The target is an Hpt domain-containing protein from Eubacteriales, and the sequence used may represent just one domain. The site is a mostly helical surface rich in acidic and basic side chains.

Target sequence: MNLRECYAAAAADYDDVMRRFMSENRVDRFLTMFLRDGSFELLCSAMDAGDYQDAFRAVHTIKGISMNLSLNALRDACIELTENLRAGTPDDRTQPCFDRVREEYHRTRAAIRSHLN

Starting antibody Fv: VH: DVQLQESGPSLVKPSQTLSLTCSVTGDSIRYDRWSWIRKFPGNRLEYMGYVGYRGRTKYNPSLKSRISITRDTSKNQYYLDLNSVTTEDTATYYCANYYGDYWGQGTLVTVSA VL: DIVLTQSPATLSVTPGNSVSLSCRASQSVGKFLHWYQQKSHESPRLLIKYASRLASGIPSRFRGRGRGTRFRLSINSVETEDFGMYFCQQSRGKSRTFGGGTKLEIK

Binder residues are marked HC (heavy chain) or LC (light chain), and unmarked numbered residues are the target's. Numbering is sequential along each chain. All structures and effects on binding come from computational predictions of the interface, and none is measured.

## HC 33 and LC 30

The first variant has lysine in place of HC Arg33, which packs and pairs with Asp48, and serine in place of LC Gly30, which lacks a stable contact. Predicted affinity rises, and this becomes the working design. Lysine keeps the salt bridge, while serine adds a hydrogen bond to Asp92, a plausible but unisolated source of the gain.

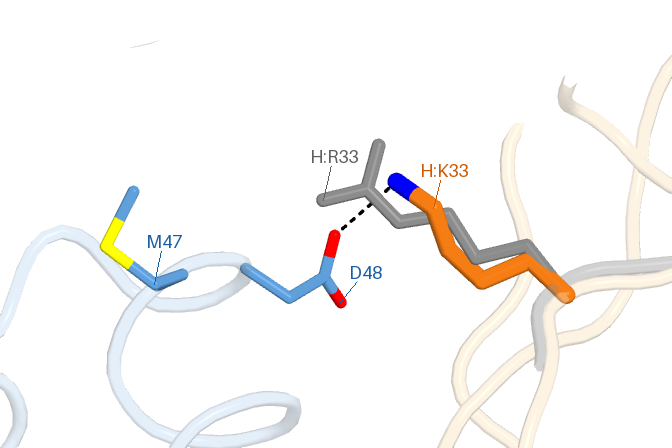
Lysine (orange) in place of HC Arg33 (gray), with target Met47 and Asp48 (blue). Here and below, any dashes link polar atoms that lie close in one sampled model; the text goes by what most predictions agree on, which may be fewer bonds.

## HC 32, 50, 99 and LC 50

Glutamate replaces HC Asp32 and alanine HC Tyr99, both partners of Arg102. Phenylalanine replaces both HC Tyr50, hydrogen-bonded to Asp48, and LC Tyr50, resting against Pro96 and Asp99. The calculation strongly disfavors this variant. No reliable pose emerges, so lost hydroxyls and aromatic packing are only possible causes.

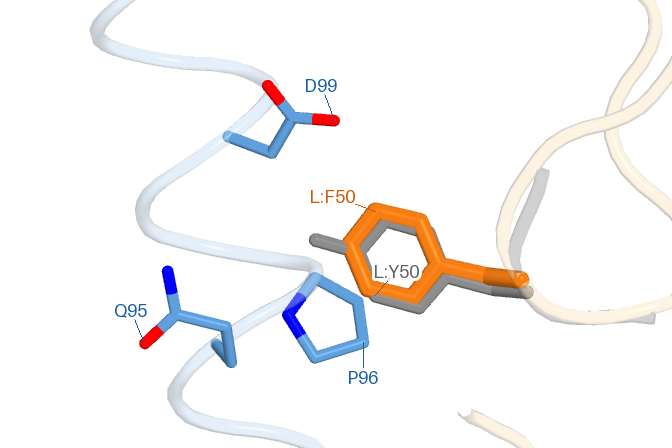
Phenylalanine in place of LC Tyr50, overlaid on the earlier pose near Gln95, Pro96 and Asp99.

## HC 31 and 54

Aspartate stands in place of HC Tyr31, which contacts Phe40 and Arg109 and has a backbone hydrogen bond to His106. Glutamate replaces HC Arg54, which grazes Leu42 and Ser45. Predicted affinity falls sharply. The antibody cannot be placed with confidence, though added negative charge near Glu41 may be unwelcome.

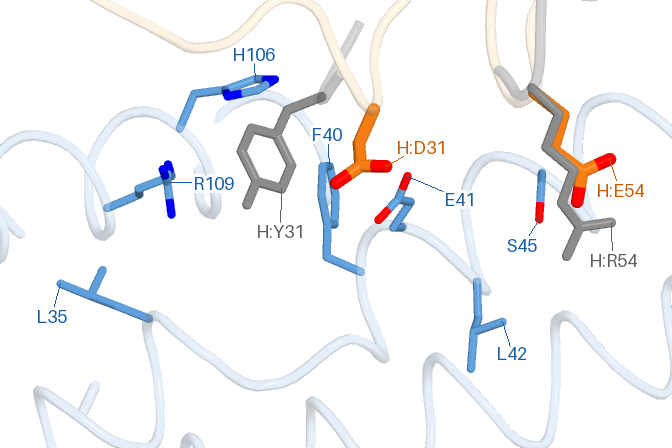
Aspartate and glutamate in place of HC Tyr31 and HC Arg54, overlaid on the earlier pose near Phe40, Glu41, Ser45 and Arg109.

## HC 30 and LC 50

Tyrosine replaces HC Arg30, salt-bridged to Glu41, and serine replaces LC Tyr50, which covers Pro96 and Asp99. By the model, this variant is far less likely to bind. Its pose is uncertain, but removing both a charge pair and a packing ring could explain the loss.

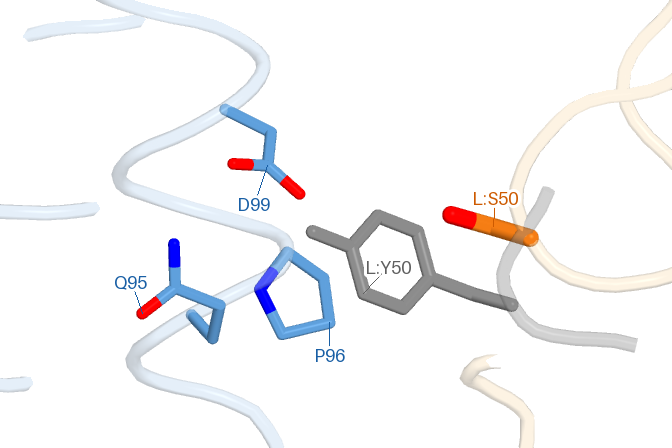
Serine in place of LC Tyr50, with Gln95, Pro96 and Asp99.

## HC 101 and LC 53

The changes are glutamate in place of HC Asp101, paired with Arg102 but close to Glu103, and tyrosine in place of LC Arg53, which lies against Arg100. Together they are predicted to diminish binding greatly. Without a dependable pose, the cause remains unclear.

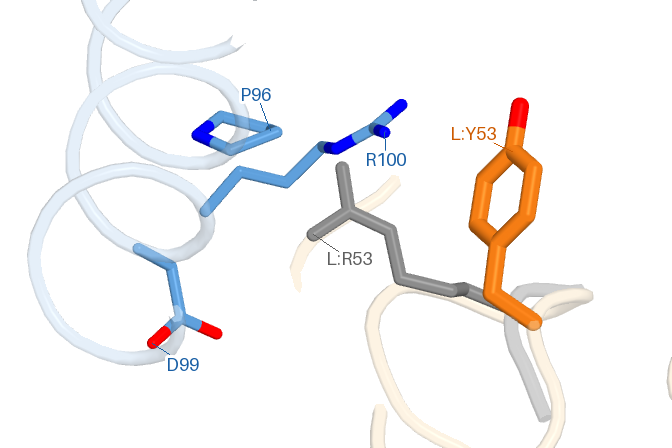
Tyrosine in place of LC Arg53, overlaid on the earlier pose near Pro96, Asp99 and Arg100.

## LC 32 and 56

Valine replaces LC Phe32, packed against Asp92 and Pro96, and aspartate replaces LC Ser56, which has no consistent partner. Predicted affinity decreases markedly. Neither new residue engages the target, and HC Asp27 and HC Arg56 lose some contact with Arg109 and Asp48, respectively. Valine may be too short to reach the surface the ring covers.

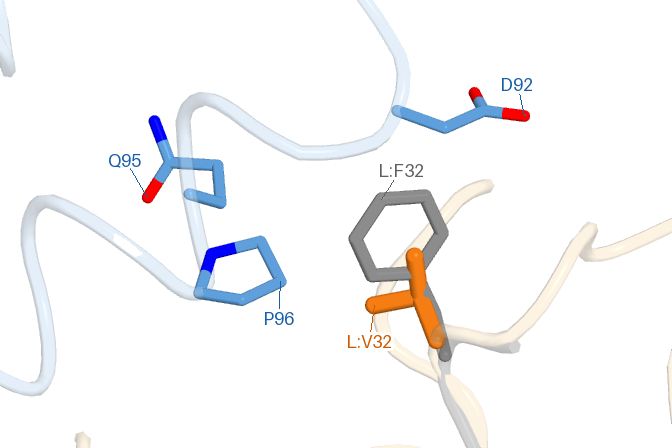
Valine in place of LC Phe32, with Asp92, Gln95 and Pro96.

## HC 56 and 99

Lysine replaces HC Arg56, which holds both the side chain and backbone of Asp48, and glutamate replaces HC Tyr99, lying against Arg102. The pair is disfavored by the calculation. Lysine retains the salt bridge but loses the backbone hydrogen bond. Glutamate still meets Arg102 but approaches Asp99, which probably repels it.

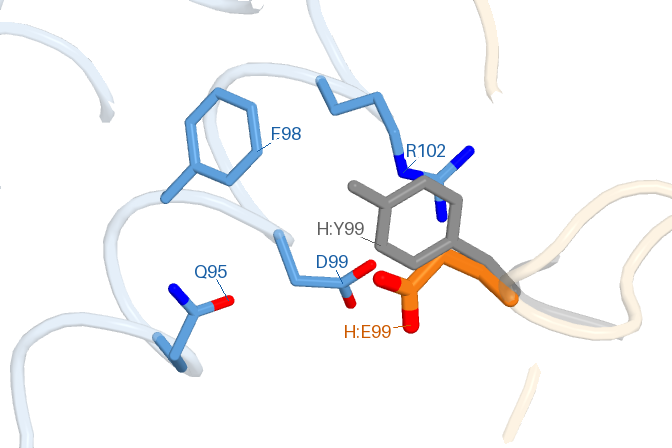
Glutamate in place of HC Tyr99, with Asp99 and Arg102.

## HC 26, 31, 54 and 99

Tyrosines replace HC Gly26, whose backbone bonds to Arg113, and HC Arg54, which skims Leu42 and Ser45. Aspartate replaces HC Tyr31, a partner of Phe40, His106 and Arg109, and lysine replaces HC Tyr99 beside Arg102. Predicted affinity falls steeply, and no trustworthy pose results. Trading two packing rings for charges may be responsible.

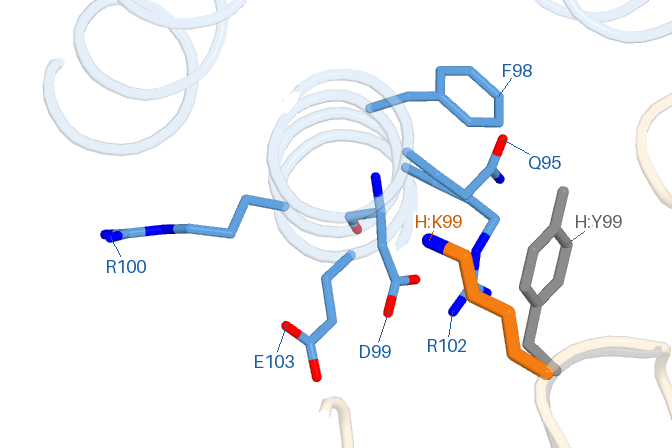
Lysine in place of HC Tyr99, overlaid on the earlier pose near Asp99 and Arg102.

## HC 31 and LC 32

This variant has leucine in place of HC Tyr31, which contacts Phe40, His106 and Arg109, and histidine in place of LC Phe32, which contacts Asp92 and Pro96. It is more likely to bind, by the model, and both changes carry forward. Leucine keeps only the Arg109 contact, histidine packs against Gln95, and LC Lys49 gains packing with Asp99. A polar ring may suit this polar patch, but the contacts do not clearly explain the gain.

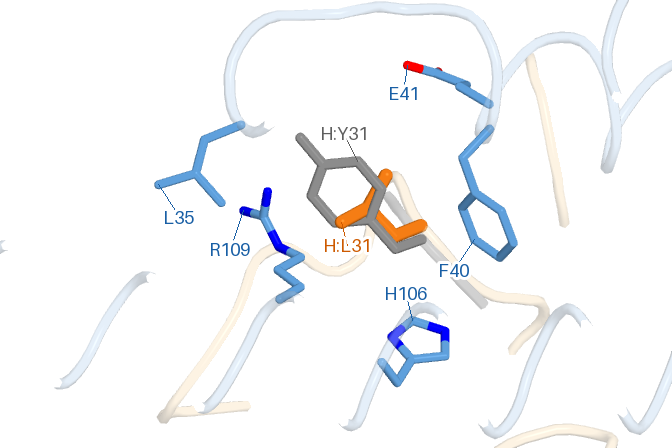
Leucine in place of HC Tyr31, with Phe40, His106 and Arg109.

## HC 27 and LC 53

Glutamate replaces HC Asp27, which bridges Arg109 and Arg113, and lysine replaces LC Arg53, paired with Asp99 and packed against Arg100. Predicted affinity decreases. Glutamate keeps both salt bridges but loses packing against Arg109, while lysine turns to Glu103. Side-chain shape thus seems to matter as well as charge.

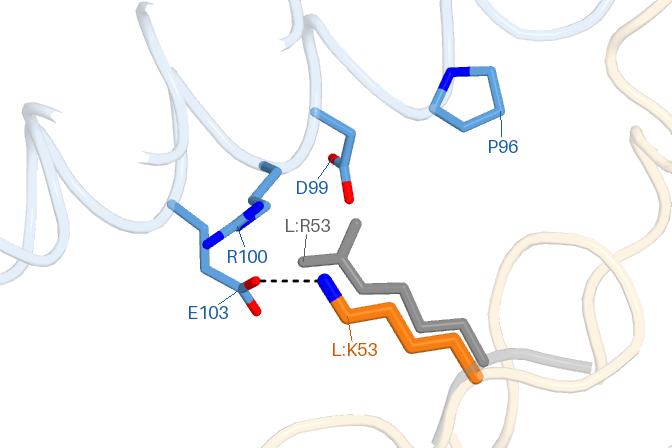
Lysine in place of LC Arg53, with Asp99, Arg100 and Glu103.

## HC 26, 30, 50 and 54

Valine replaces HC Gly26, backbone-bonded to Arg113, and histidine replaces HC Arg30, paired with Glu41. Arginine replaces HC Tyr50, hydrogen-bonded to Asp48, and serine replaces HC Arg54, which brushes Ser45. The combination is predicted to diminish binding. The Arg113 hydrogen bond and Glu41 salt bridge disappear, perhaps outweighing gains that include salt bridges from HC Arg50 to Asp48 and HC Asp32 to Arg102.

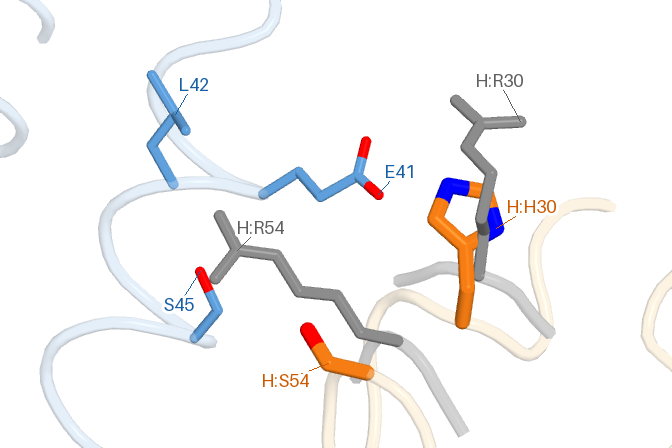
Histidine and serine in place of HC Arg30 and HC Arg54, with Glu41, Leu42 and Ser45.

## HC 54 and LC 31, 55, 96

Lysine stands in place of HC Arg54, in marginal contact with Ser45. Methionine replaces LC Lys31, arginine LC Ala55, and leucine LC Arg96, all positions without lasting target contacts. The calculation favors this variant, which becomes the working design. Methionine packs against Arg93 and Pro96, and neighboring LC His32 gains a hydrogen bond to the Asp92 backbone. The other new residues add no contacts, making methionine's nonpolar packing a likely, though unisolated, contributor.

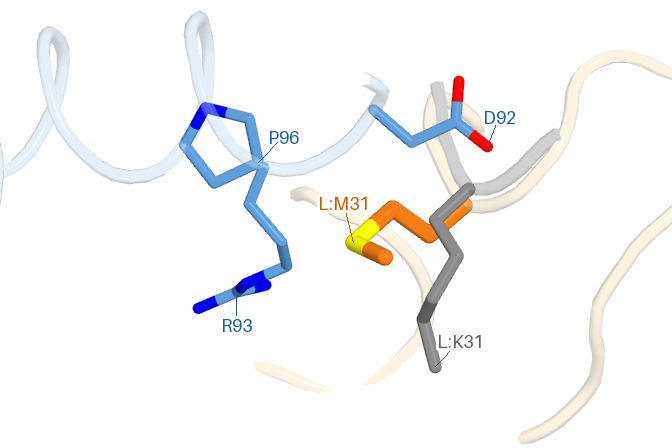
Methionine in place of LC Lys31, with Asp92, Arg93 and Pro96.

## HC 31 and LC 30, 31, 92

Glutamine replaces HC Leu31, against Arg109, and asparagine replaces LC Met31, against Arg93 and Pro96. Histidine replaces LC Ser30 and tyrosine LC Arg92, both partners of Asp92. By the model, binding becomes much less likely. Histidine and asparagine hydrogen-bond to Asp92, but tyrosine disengages and glutamine only skims the surface. The hydrogen bonds apparently cannot repay the lost packing and salt bridge.

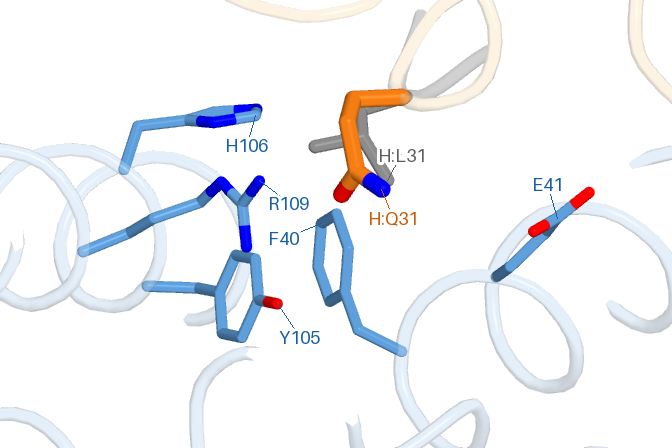
Glutamine in place of HC Leu31, with Phe40, Tyr105, His106 and Arg109.

## HC 33 and LC 50

Arginine returns in place of HC Lys33, paired with Asp48, and isoleucine replaces LC Tyr50, which spans Gln95, Pro96 and Asp99. Predicted affinity falls substantially. Arginine keeps the salt bridge, but isoleucine misses Gln95, LC Ser30 releases Asp92, and LC Met31 leaves Pro96. The tyrosine ring may help seat the surrounding light-chain residues.

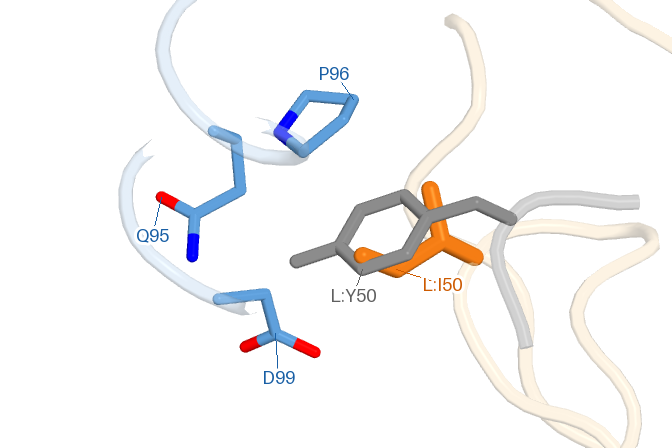
Isoleucine in place of LC Tyr50, with Gln95, Pro96 and Asp99.

## HC 27 and 31

Glutamate replaces HC Asp27, the partner of Arg109 and Arg113, with tryptophan in place of HC Leu31, which rests against Arg109. The variant is disfavored by the calculation. Glutamate preserves both salt bridges, but tryptophan shifts to Glu41, and LC Lys49 loses its pairing with Glu103. Tryptophan may be too bulky, although the glutamate could equally be responsible.

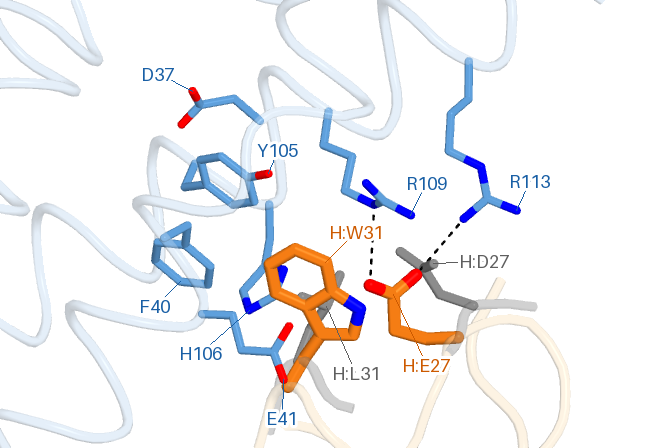
Tryptophan and glutamate in place of HC Leu31 and HC Asp27, with Glu41, Arg109 and Arg113.

## The resulting design

The best design overall carries HC Leu31, HC Lys33, HC Lys54, LC Ser30, LC Met31, LC His32, LC Arg55 and LC Leu96. Its interface is confidently modelled, and it is predicted to bind far better than the starting antibody.

Final sequence: VH: DVQLQESGPSLVKPSQTLSLTCSVTGDSIRLDKWSWIRKFPGNRLEYMGYVGYKGRTKYNPSLKSRISITRDTSKNQYYLDLNSVTTEDTATYYCANYYGDYWGQGTLVTVSA VL: DIVLTQSPATLSVTPGNSVSLSCRASQSVSMHLHWYQQKSHESPRLLIKYASRLRSGIPSRFRGRGRGTRFRLSINSVETEDFGMYFCQQSRGKSLTFGGGTKLEIK

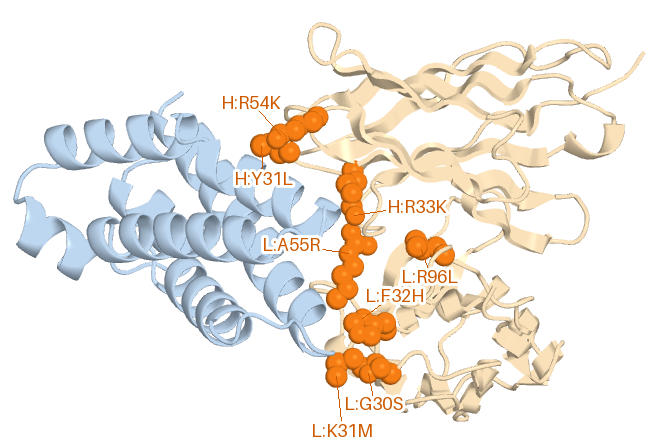
The final complex, with the target pale blue, the binder pale orange and side chains differing from the start as orange spheres.

Because every variant combines changes, preferences at single positions are inferences. The predictions favor complementary charges across the site: HC Arg30 for Glu41, HC Lys33 and HC Arg56 for Asp48, LC Arg67 and LC Arg92 for Asp92, and LC Lys49 and LC Arg53 around Asp99 and Glu103. Among the acids, HC Asp27 meets Arg109 and Arg113, and HC Asp101 meets Arg102. HC Gly26, HC Tyr50 and LC Ser30 add hydrogen bonds.

For packing, the predictions favor methionine at LC 31, histidine at LC 32 and tyrosine at LC 50 around Pro96, leucine at HC 31 against Arg109, and tyrosines at HC 53 and HC 99 against Cys44 and Arg102, respectively. They disfavor variants that remove the rings at LC 32, LC 50 or HC 99, put aspartate, glutamine or tryptophan at HC 31, lengthen the interface aspartates, or give up the arginines at HC 30, HC 56, LC 53 or LC 92.